Client: What surface of the target does the binder cover?

Consultant: The target is a bacterial toxin, and the binder lies across a mostly helical patch of mixed hydrophobic and acidic side chains. All structures and binding outcomes here are computed, with no experiment behind them.

Client: Here is the toxin: MTKKCNYSFSAEKNYKLISERKVSFEEIISVIESNCLLDIIEHPNPNKYSEQKMYIVKFNEYAYLVPFISEVDRAVFLKTIIPRHKATQKYLKIGKSNEK

And the starting binder, our first working design: SLLARVFRAFFARNRPGFSVTPEPDGGAVVRPRSDPDLAFRYSRREVRRFVRLILADPGPSPALKRLAAEALAEDDDDQ

Co-folded model of the target and the binder:
Amino acid sequence: MTKKCNYSFSAEKNYKLISERKVSFEEIISVIESNCLLDIIEHPNPNKYSEQKMYIVKFNEYAYLVPFISEVDRAVFLKTIIPRHKATQKYLKIGKSNEK
Amino acid sequence: SLLARVFRAFFARNRPGFSVTPEPDGGAVVRPRSDPDLAFRYSRREVRRFVRLILADPGPSPALKRLAAEALAEDDDDQ
């Protein structure tokens, strides 16, 4: 059905996300594995971050940017999880307006 | 193990949508309650790293930090 990736992340970053932002990499990966990804975009500054892409993920009625690096053999390293008001307005309101 | 118990106390309390099952080797398995077919396995080493972060962070309660220190001391004795 969908390709399976081997996701990895920093335990230190995950601890900080759980403590400070009430979100975990496990929650984000669960959304991606359920095929509930909103988008995959290139980094907005490709000259500085040419190898970095971002998942756009819906979680708890909010949109998050999830920068990641693709590694060899379907390995994907997730860098952080960023709540973004502009992305929530753009992707969730557009998605509710009769996208299909 | 006491490491896995401290890990569970922090993780499940902060993310109650997950269950945490300690394993005999000192690791743990984290599962979302909404989709228990998903499992995120933490090795003993990964659990230990997480517990060290609890101890270093000023935010967690003094009681939890005391348990984290005890768990790390016990783990050092087992090494």
């Amino acid at each position: 059905m969908t390709k399976k990736c081997n996701y990895s992340f920093s335990a230190e970053k995950n601890y900080k996300l759980i403590s400070e932002r009430k979100v975990s990499f496990e929650e984000i990966i669960s959304v991606i594995e359920s095929n509930c990804l909103l988008d995959i975009i290139e980094h907005p500054n490709p000259n500085k971050y040419s190898e970095q892409k971002m998942y756009i993920v819906k979680f708890n009625e909010y949109a998050y940017l999830v920068p990641f690096i693709s590694e060899v053999d379907r390995a994907v390293f997730l860098k952080t999880i960023i709540p973004r008001h502009k992305a929530t307005q753009k992707y969730l309101k557009i998605g509710k307006s009769n996208e299909k | 193990s006491l490491l896995a118990r401290v890990f569970r106390a922090f993780f499940a309390r902060n993310r109650p949508g997950f269950s945490v099952t300690p394993e005999p080797d000192g690791g743990a398995v984290v599962r979302p309650r909404s989709d228990p077919d998903l499992a995120f396995r933490y090795s003993r080493r990964e659990v230990r790293r997480f517990v060290r972060l609890i101890l270093a962070d000023p935010g967690p309660s003094p009681a939890l930090k005391r348990l984290a220190a005890e768990a790390l001391a016990e783990d050092d004795d087992d090494q």

What would you expect from Phe11→Glu + Arg49→Tyr? The binder's Phe11 rests on the target's Ile18 and Glu26, while Arg49 grazes its Ala11.

Consultant: Expect roughly unchanged binding, so the working design stays. Glu11 hydrogen-bonds to the target's Tyr15 and Tyr49 meets its Glu12, perhaps offsetting lost packing around its Ile18.

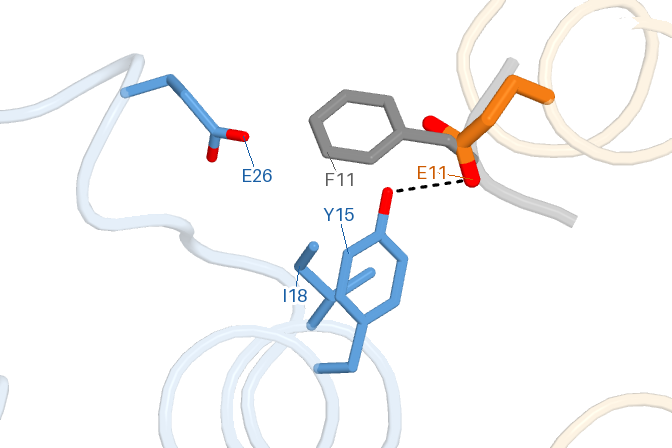
Phe11→Glu near the target's Tyr15, Ile18 and Glu26, with the old side chain gray, the new one orange and target residues blue. Here and below, any dashes link polar atoms that lie close in one sampled model; the text goes by what most predictions agree on, which may be fewer bonds.

Client: Is Phe10→Met + Tyr42→Arg tolerated? Phe10 touches the target's Tyr15 and Ile18, and Tyr42 hydrogen-bonds to its Asn14 and Glu26.

Consultant: No, predicted affinity falls sharply, and no reliable bound arrangement emerges. Either aromatic side chain could be important, but this pair cannot separate them.

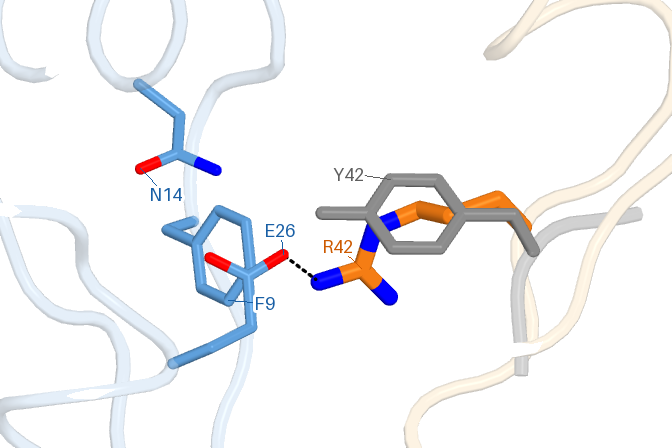
Tyr42→Arg near the target's Phe9, Asn14 and Glu26.

Client: Does Asn14→Leu + Thr21→Glu strengthen or weaken the complex? The binder's Asn14 touches the target's Ile18, and Thr21 has no lasting contact.

Consultant: It weakens it in the model. Leu14 still meets that isoleucine and Glu21 stays off the target, so the contacts don't explain the loss.

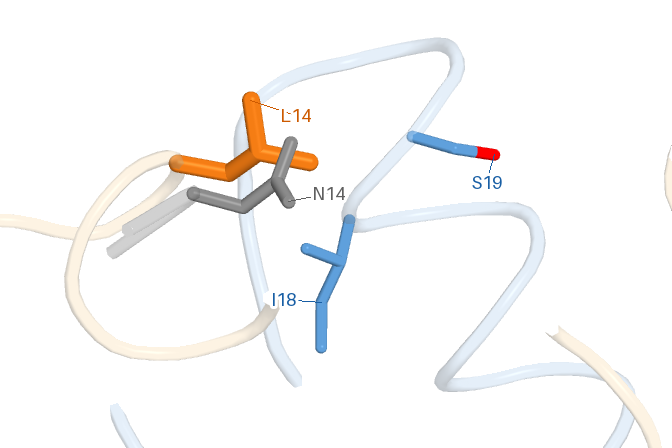
Asn14→Leu near the target's Ile18 and Ser19.

Client: What about Phe10→Asp + Arg15→His + Ile54→Val? Phe10 and Ile54 both touch the target's Tyr15. Arg15 lies along its Ile18 and Lys22, bonds to the Lys22 backbone and forms a salt bridge with Glu27.

Consultant: Expect much weaker binding, with no dependable placement. Aspartate's charge probably suits Phe10's hydrophobic site poorly, though the other mutations may contribute.

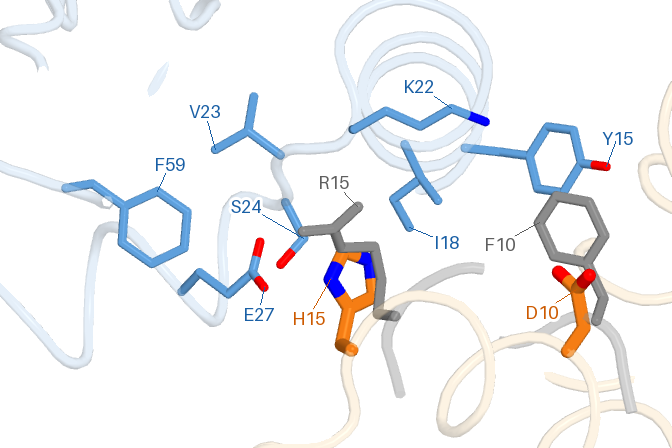
Arg15→His and Phe10→Asp near the target's Tyr15, Ile18, Lys22 and Glu27.

Client: Is Leu38→Lys + Ala39→Val tolerated? Leu38 sits against the target's Ser30, and Ala39 makes no steady contact.

Consultant: Yes, and predicted affinity even improves, making this the working design. Lys38 keeps the serine contact and adds a salt bridge to the target's Glu33. That charge pairing may help, but Val39, although off the target, cannot be ruled out.

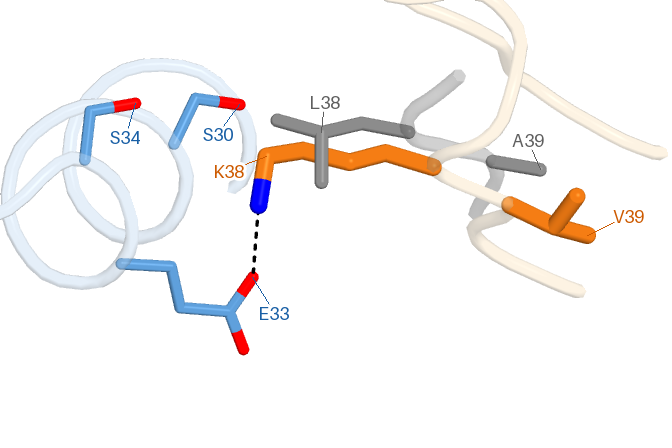
Leu38→Lys and Ala39→Val near the target's Ser30, Glu33 and Ser34.

Client: How does Ser19→Ala + Ile54→Met affect the complex? The binder's Ser19 has no regular contact, and Ile54 leans on the target's Tyr15.

Consultant: It neither strengthens nor weakens the modelled complex appreciably, so neither mutation is kept. Met54 covers the same ring, apparently an even hydrophobic exchange.

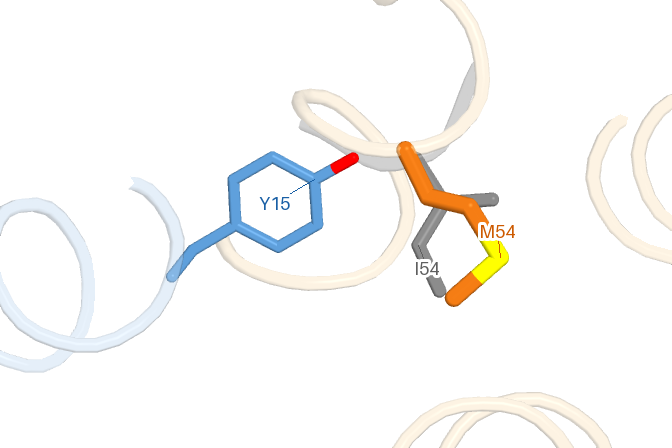
Ile54→Met beside the target's Tyr15.

Client: What would you expect from Arg15→Leu + Glu46→Asp? Arg15 engages the target's Ile18, Lys22 and Glu27, while Glu46 has no consistent partner.

Consultant: Expect weaker binding. Leu15 retains only the Ile18 contact, and the binder's Phe11 leaves the target's Glu26. Arginine's polar bonds are gone with nothing replacing them, which may explain the drop.

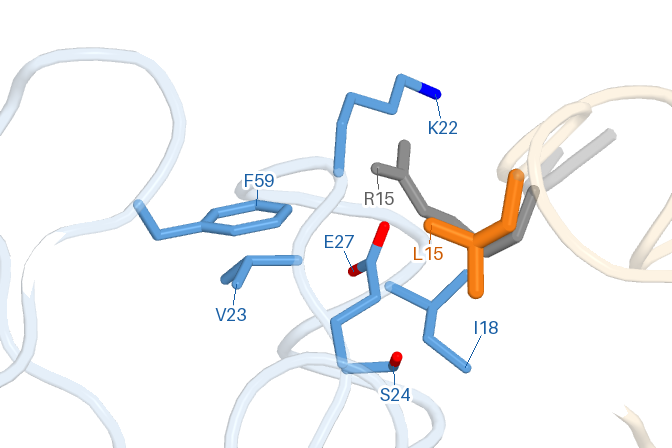
Arg15→Leu near the target's Ile18, Lys22, Ser24 and Glu27.

Client: Is Phe18→Arg + Leu53→Met tolerated? Phe18 lies over the target's Glu26 and Glu27, and Leu53 over its Glu12 and Tyr15.

Consultant: No, much of the predicted affinity is lost. Met53 keeps leucine's partners, and Arg18 even bonds to the target's Ser24 and pairs with its Glu26. However, the binder's Phe11, Arg15 and Lys38 all lose packing. A flat ring may suit these glutamates' carbon chains better than an opposite charge does.

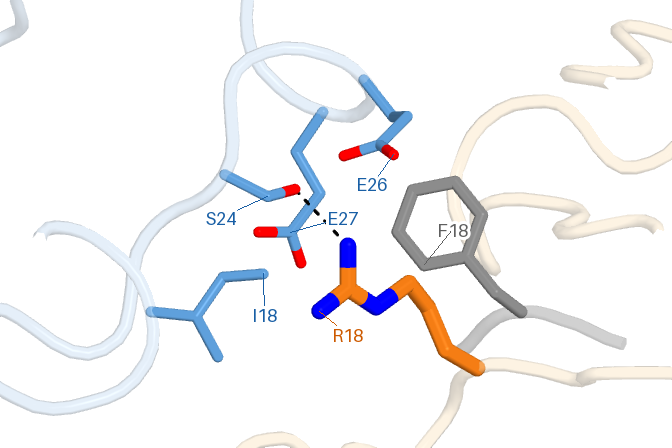
Phe18→Arg near the target's Ser24, Glu26 and Glu27.

Client: Does Phe10→Tyr + Lys38→Ser + Pro60→Lys strengthen or weaken things? Phe10 contacts the target's Tyr15 and Ile18, Lys38 its Ser30 and Glu33, and Pro60 just brushes Tyr15.

Consultant: It weakens the computed complex. Tyr10 preserves the ring contacts and Lys60 hydrogen-bonds to the target's Ser19, but Ser38 hardly reaches Glu33. Having neither a salt bridge nor packing there is a plausible cost.

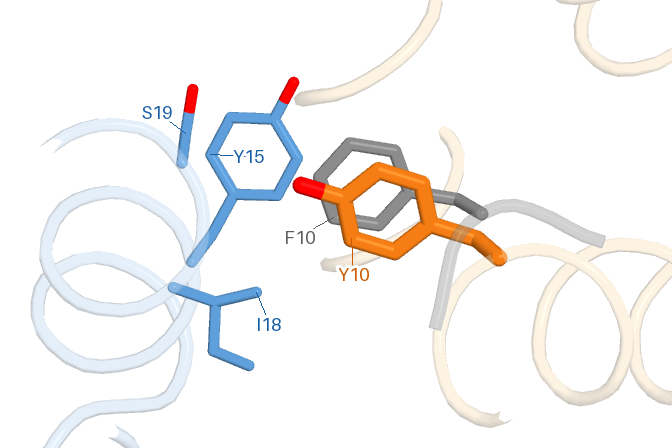
Phe10→Tyr near the target's Tyr15, Ile18 and Ser19.

Client: And Arg13→Glu + Asn14→Arg + Arg15→Leu? Arg13 has no stable contact, the binder's Asn14 touches the target's Ile18, and Arg15 spans its Ile18, Lys22 and Glu27.

Consultant: Expect stronger binding, so this becomes the working design. Glu13 stays off the target, Arg14 meets its Ile18, and Leu15 now covers Ile18, Ser24 and Glu27. The binder's Tyr42 also gains the target's Phe9 and Ala11, though Phe11 and Lys38 shed some packing. Leu15 was in an earlier losing variant, so its value probably depends on its neighbors.

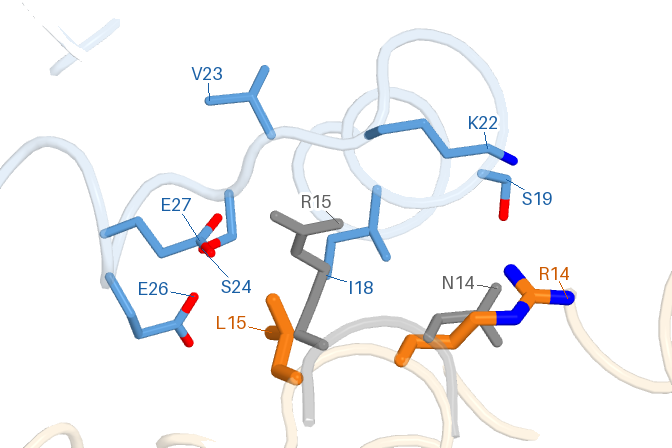
Arg15→Leu and Asn14→Arg near the target's Ile18, Ser24 and Glu27.

Client: Is Glu46→Asp + Leu53→Ala + Ile54→Met tolerated? Glu46 now touches the target's Ala11, Leu53 its Glu12 and Tyr15, and Ile54 that same tyrosine.

Consultant: Yes, and modelled affinity rises, so all three join the working design. Asp46 only skims Ala11, while Ala53 and Met54 both touch Tyr15. The binder's Phe50 gains the target's Ile18, and Asp57 bonds to its Ser19. Met54 made little difference earlier, so perhaps the small alanine lets this helix settle better, though no variant isolates it.

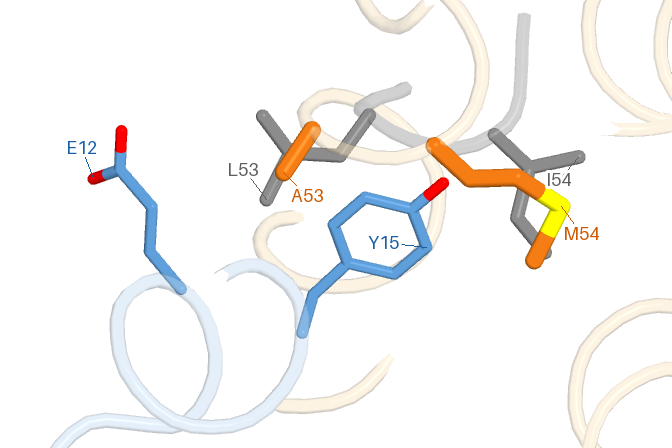
Leu53→Ala and Ile54→Met near the target's Glu12 and Tyr15.

Client: What does Phe11→Tyr + Lys38→Leu do to the complex? Phe11 rests on the target's Glu26, and Lys38 pairs with its Glu33.

Consultant: Predicted strength hardly moves, and the working design stands. Tyr11 adds a hydrogen bond to Glu26, while Leu38 lies against the target's Ile29, Ser30 and Glu33. These gains may make up for the salt bridge.

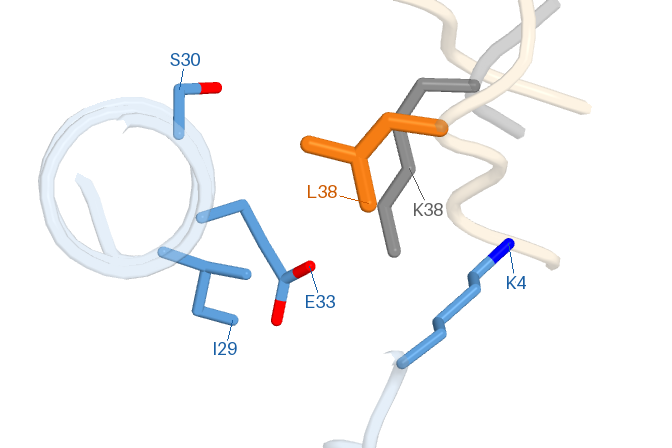
Lys38→Leu near the target's Ile29, Ser30 and Glu33.

Client: What would you expect from Tyr42→Phe + Phe50→His + Asp57→Met? Tyr42 hydrogen-bonds to the target's Asn14 and Glu26, Phe50 covers its Ala11, Tyr15 and Ile18, and Asp57 bonds to its Tyr15 and Ser19.

Consultant: Expect far weaker binding, with no trustworthy docked structure. Two hydrogen-bonding groups disappear and a hydrophobic ring turns polar, so any of these could be responsible.

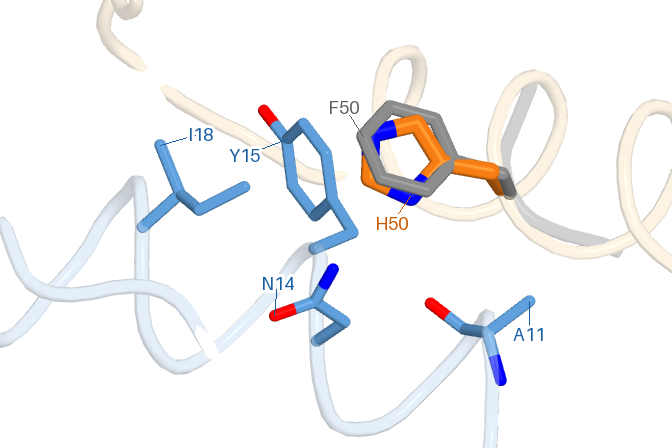
Phe50→His, laid onto the working design's pose, near the target's Ala11, Tyr15 and Ile18.

Client: Is Phe18→Leu + Ala53→Gln tolerated? Phe18 covers the target's Glu26 and Glu27, and Ala53 touches its Tyr15.

Consultant: No, computed affinity drops steeply. Leu18 keeps both partners and Gln53 bonds to the target's Glu12 backbone, yet the binder's Phe11, Leu15 and Tyr42 each lose a contact. Losing the ring or crowding position 53 may shift the fit.

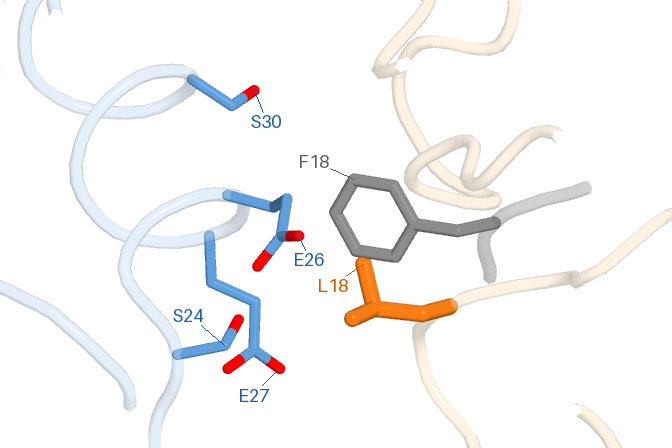
Phe18→Leu near the target's Glu26 and Glu27.

Client: Does Leu15→Arg + Lys38→Leu + Asp46→Glu strengthen or weaken the complex? Leu15 touches the target's Ile18, Ser24 and Glu27, Lys38 pairs with its Glu33, and Asp46 grazes its Ala11.

Consultant: Neither, by prediction, so the working design is unchanged. Arg15 recovers its bonds to the target's Lys22 backbone and Glu27, Leu38 meets Ser30, and Glu46 remains marginal. One salt bridge replaces another, which may balance out.

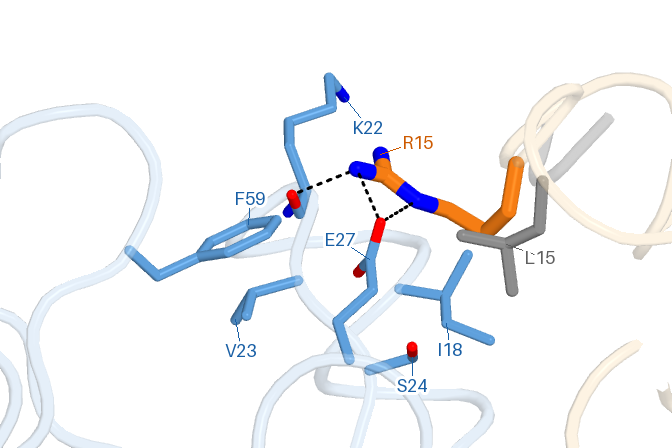
Leu15→Arg near the target's Ile18, Lys22 and Glu27.

Client: How about Asp46→Phe + Met54→Trp? Asp46 is only just in reach of the target's Ala11, and Met54 lies against its Tyr15.

Consultant: Expect weaker binding. Trp54 keeps that tyrosine and Phe46 covers the target's Phe9 and Ala11. But the binder's Tyr42 loses Ala11 and its hydrogen bond to the target's Asn14. The added bulk may displace it, outweighing a new salt bridge from Arg49 to the target's Glu12.

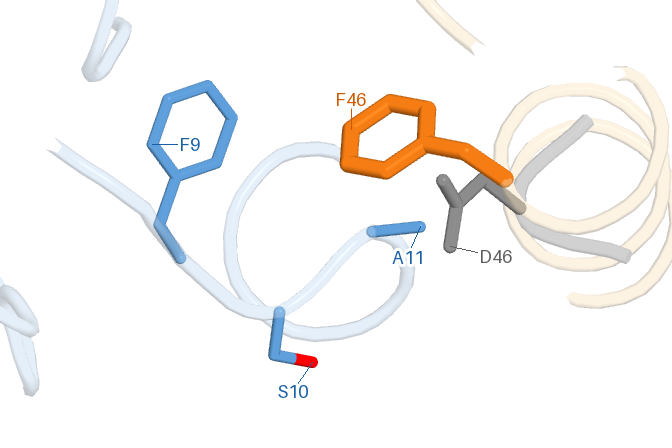
Asp46→Phe near the target's Phe9, Ser10 and Ala11.

Client: Is Arg14→Asn + Leu15→Phe + Phe50→Tyr tolerated? Arg14 now only brushes the target's Ile18 and Ser19, Leu15 touches its Ile18, Ser24 and Glu27, and Phe50 its Ala11, Tyr15 and Ile18.

Consultant: No, predicted affinity falls a long way. The binder's Asn14 meets Ile18, Phe15 adds the target's Val23, and Tyr50 keeps the same partners, so the contacts leave this unexplained. A buried hydroxyl at position 50 is one possibility.

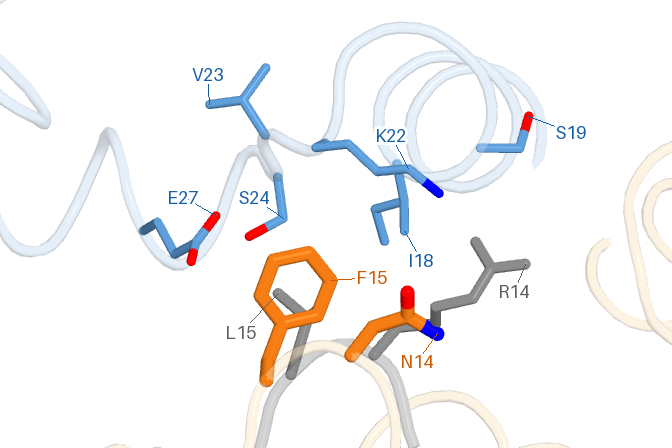
Leu15→Phe and Arg14→Asn near the target's Ile18, Val23, Ser24 and Glu27.

Client: Which design comes out best overall?

Consultant: The one carrying Arg13→Glu + Asn14→Arg + Arg15→Leu + Leu38→Lys + Ala39→Val + Glu46→Asp + Leu53→Ala + Ile54→Met. It has a confidently modelled interface and is predicted to bind far better than the start.

Its sequence is: SLLARVFRAFFAERLPGFSVTPEPDGGAVVRPRSDPDKVFRYSRRDVRRFVRAMLADPGPSPALKRLAAEALAEDDDDQ

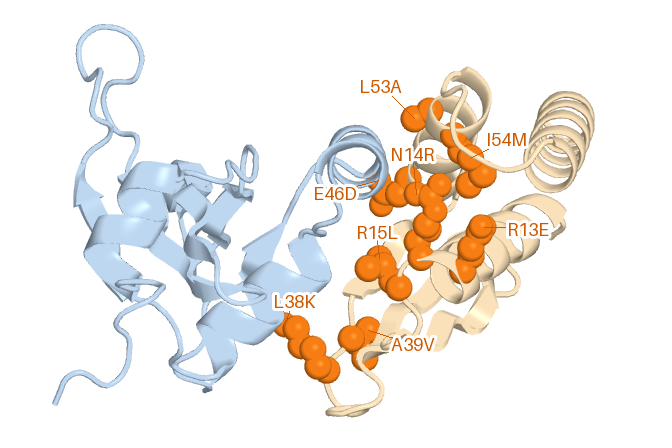
The final complex, target pale blue and binder pale orange, with side chains that differ from the start as orange spheres.

Client: So what does this target want from a binder?

Consultant: The predictions favor hydrophobic cover for the target's Tyr15 and Ile18, supplied by the binder's Phe10 and Phe50 with Ala53 and Met54 alongside. They favor aromatic rings at binder positions 11, 18 and 40 around the target's Glu26, and retaining Tyr42 and Asp57 for hydrogen bonds. Position 15 can take leucine or arginine, depending on its neighbors, and position 38 lysine or leucine.

They discourage replacing Phe10, Phe18, Tyr42 or Phe50, shortening position 38 to serine, and putting large rings at 46 and 54. Those warnings all come from combined mutations, so individual blame is uncertain. Extra contacts that disturb the existing fit tend to accompany weaker predicted binding.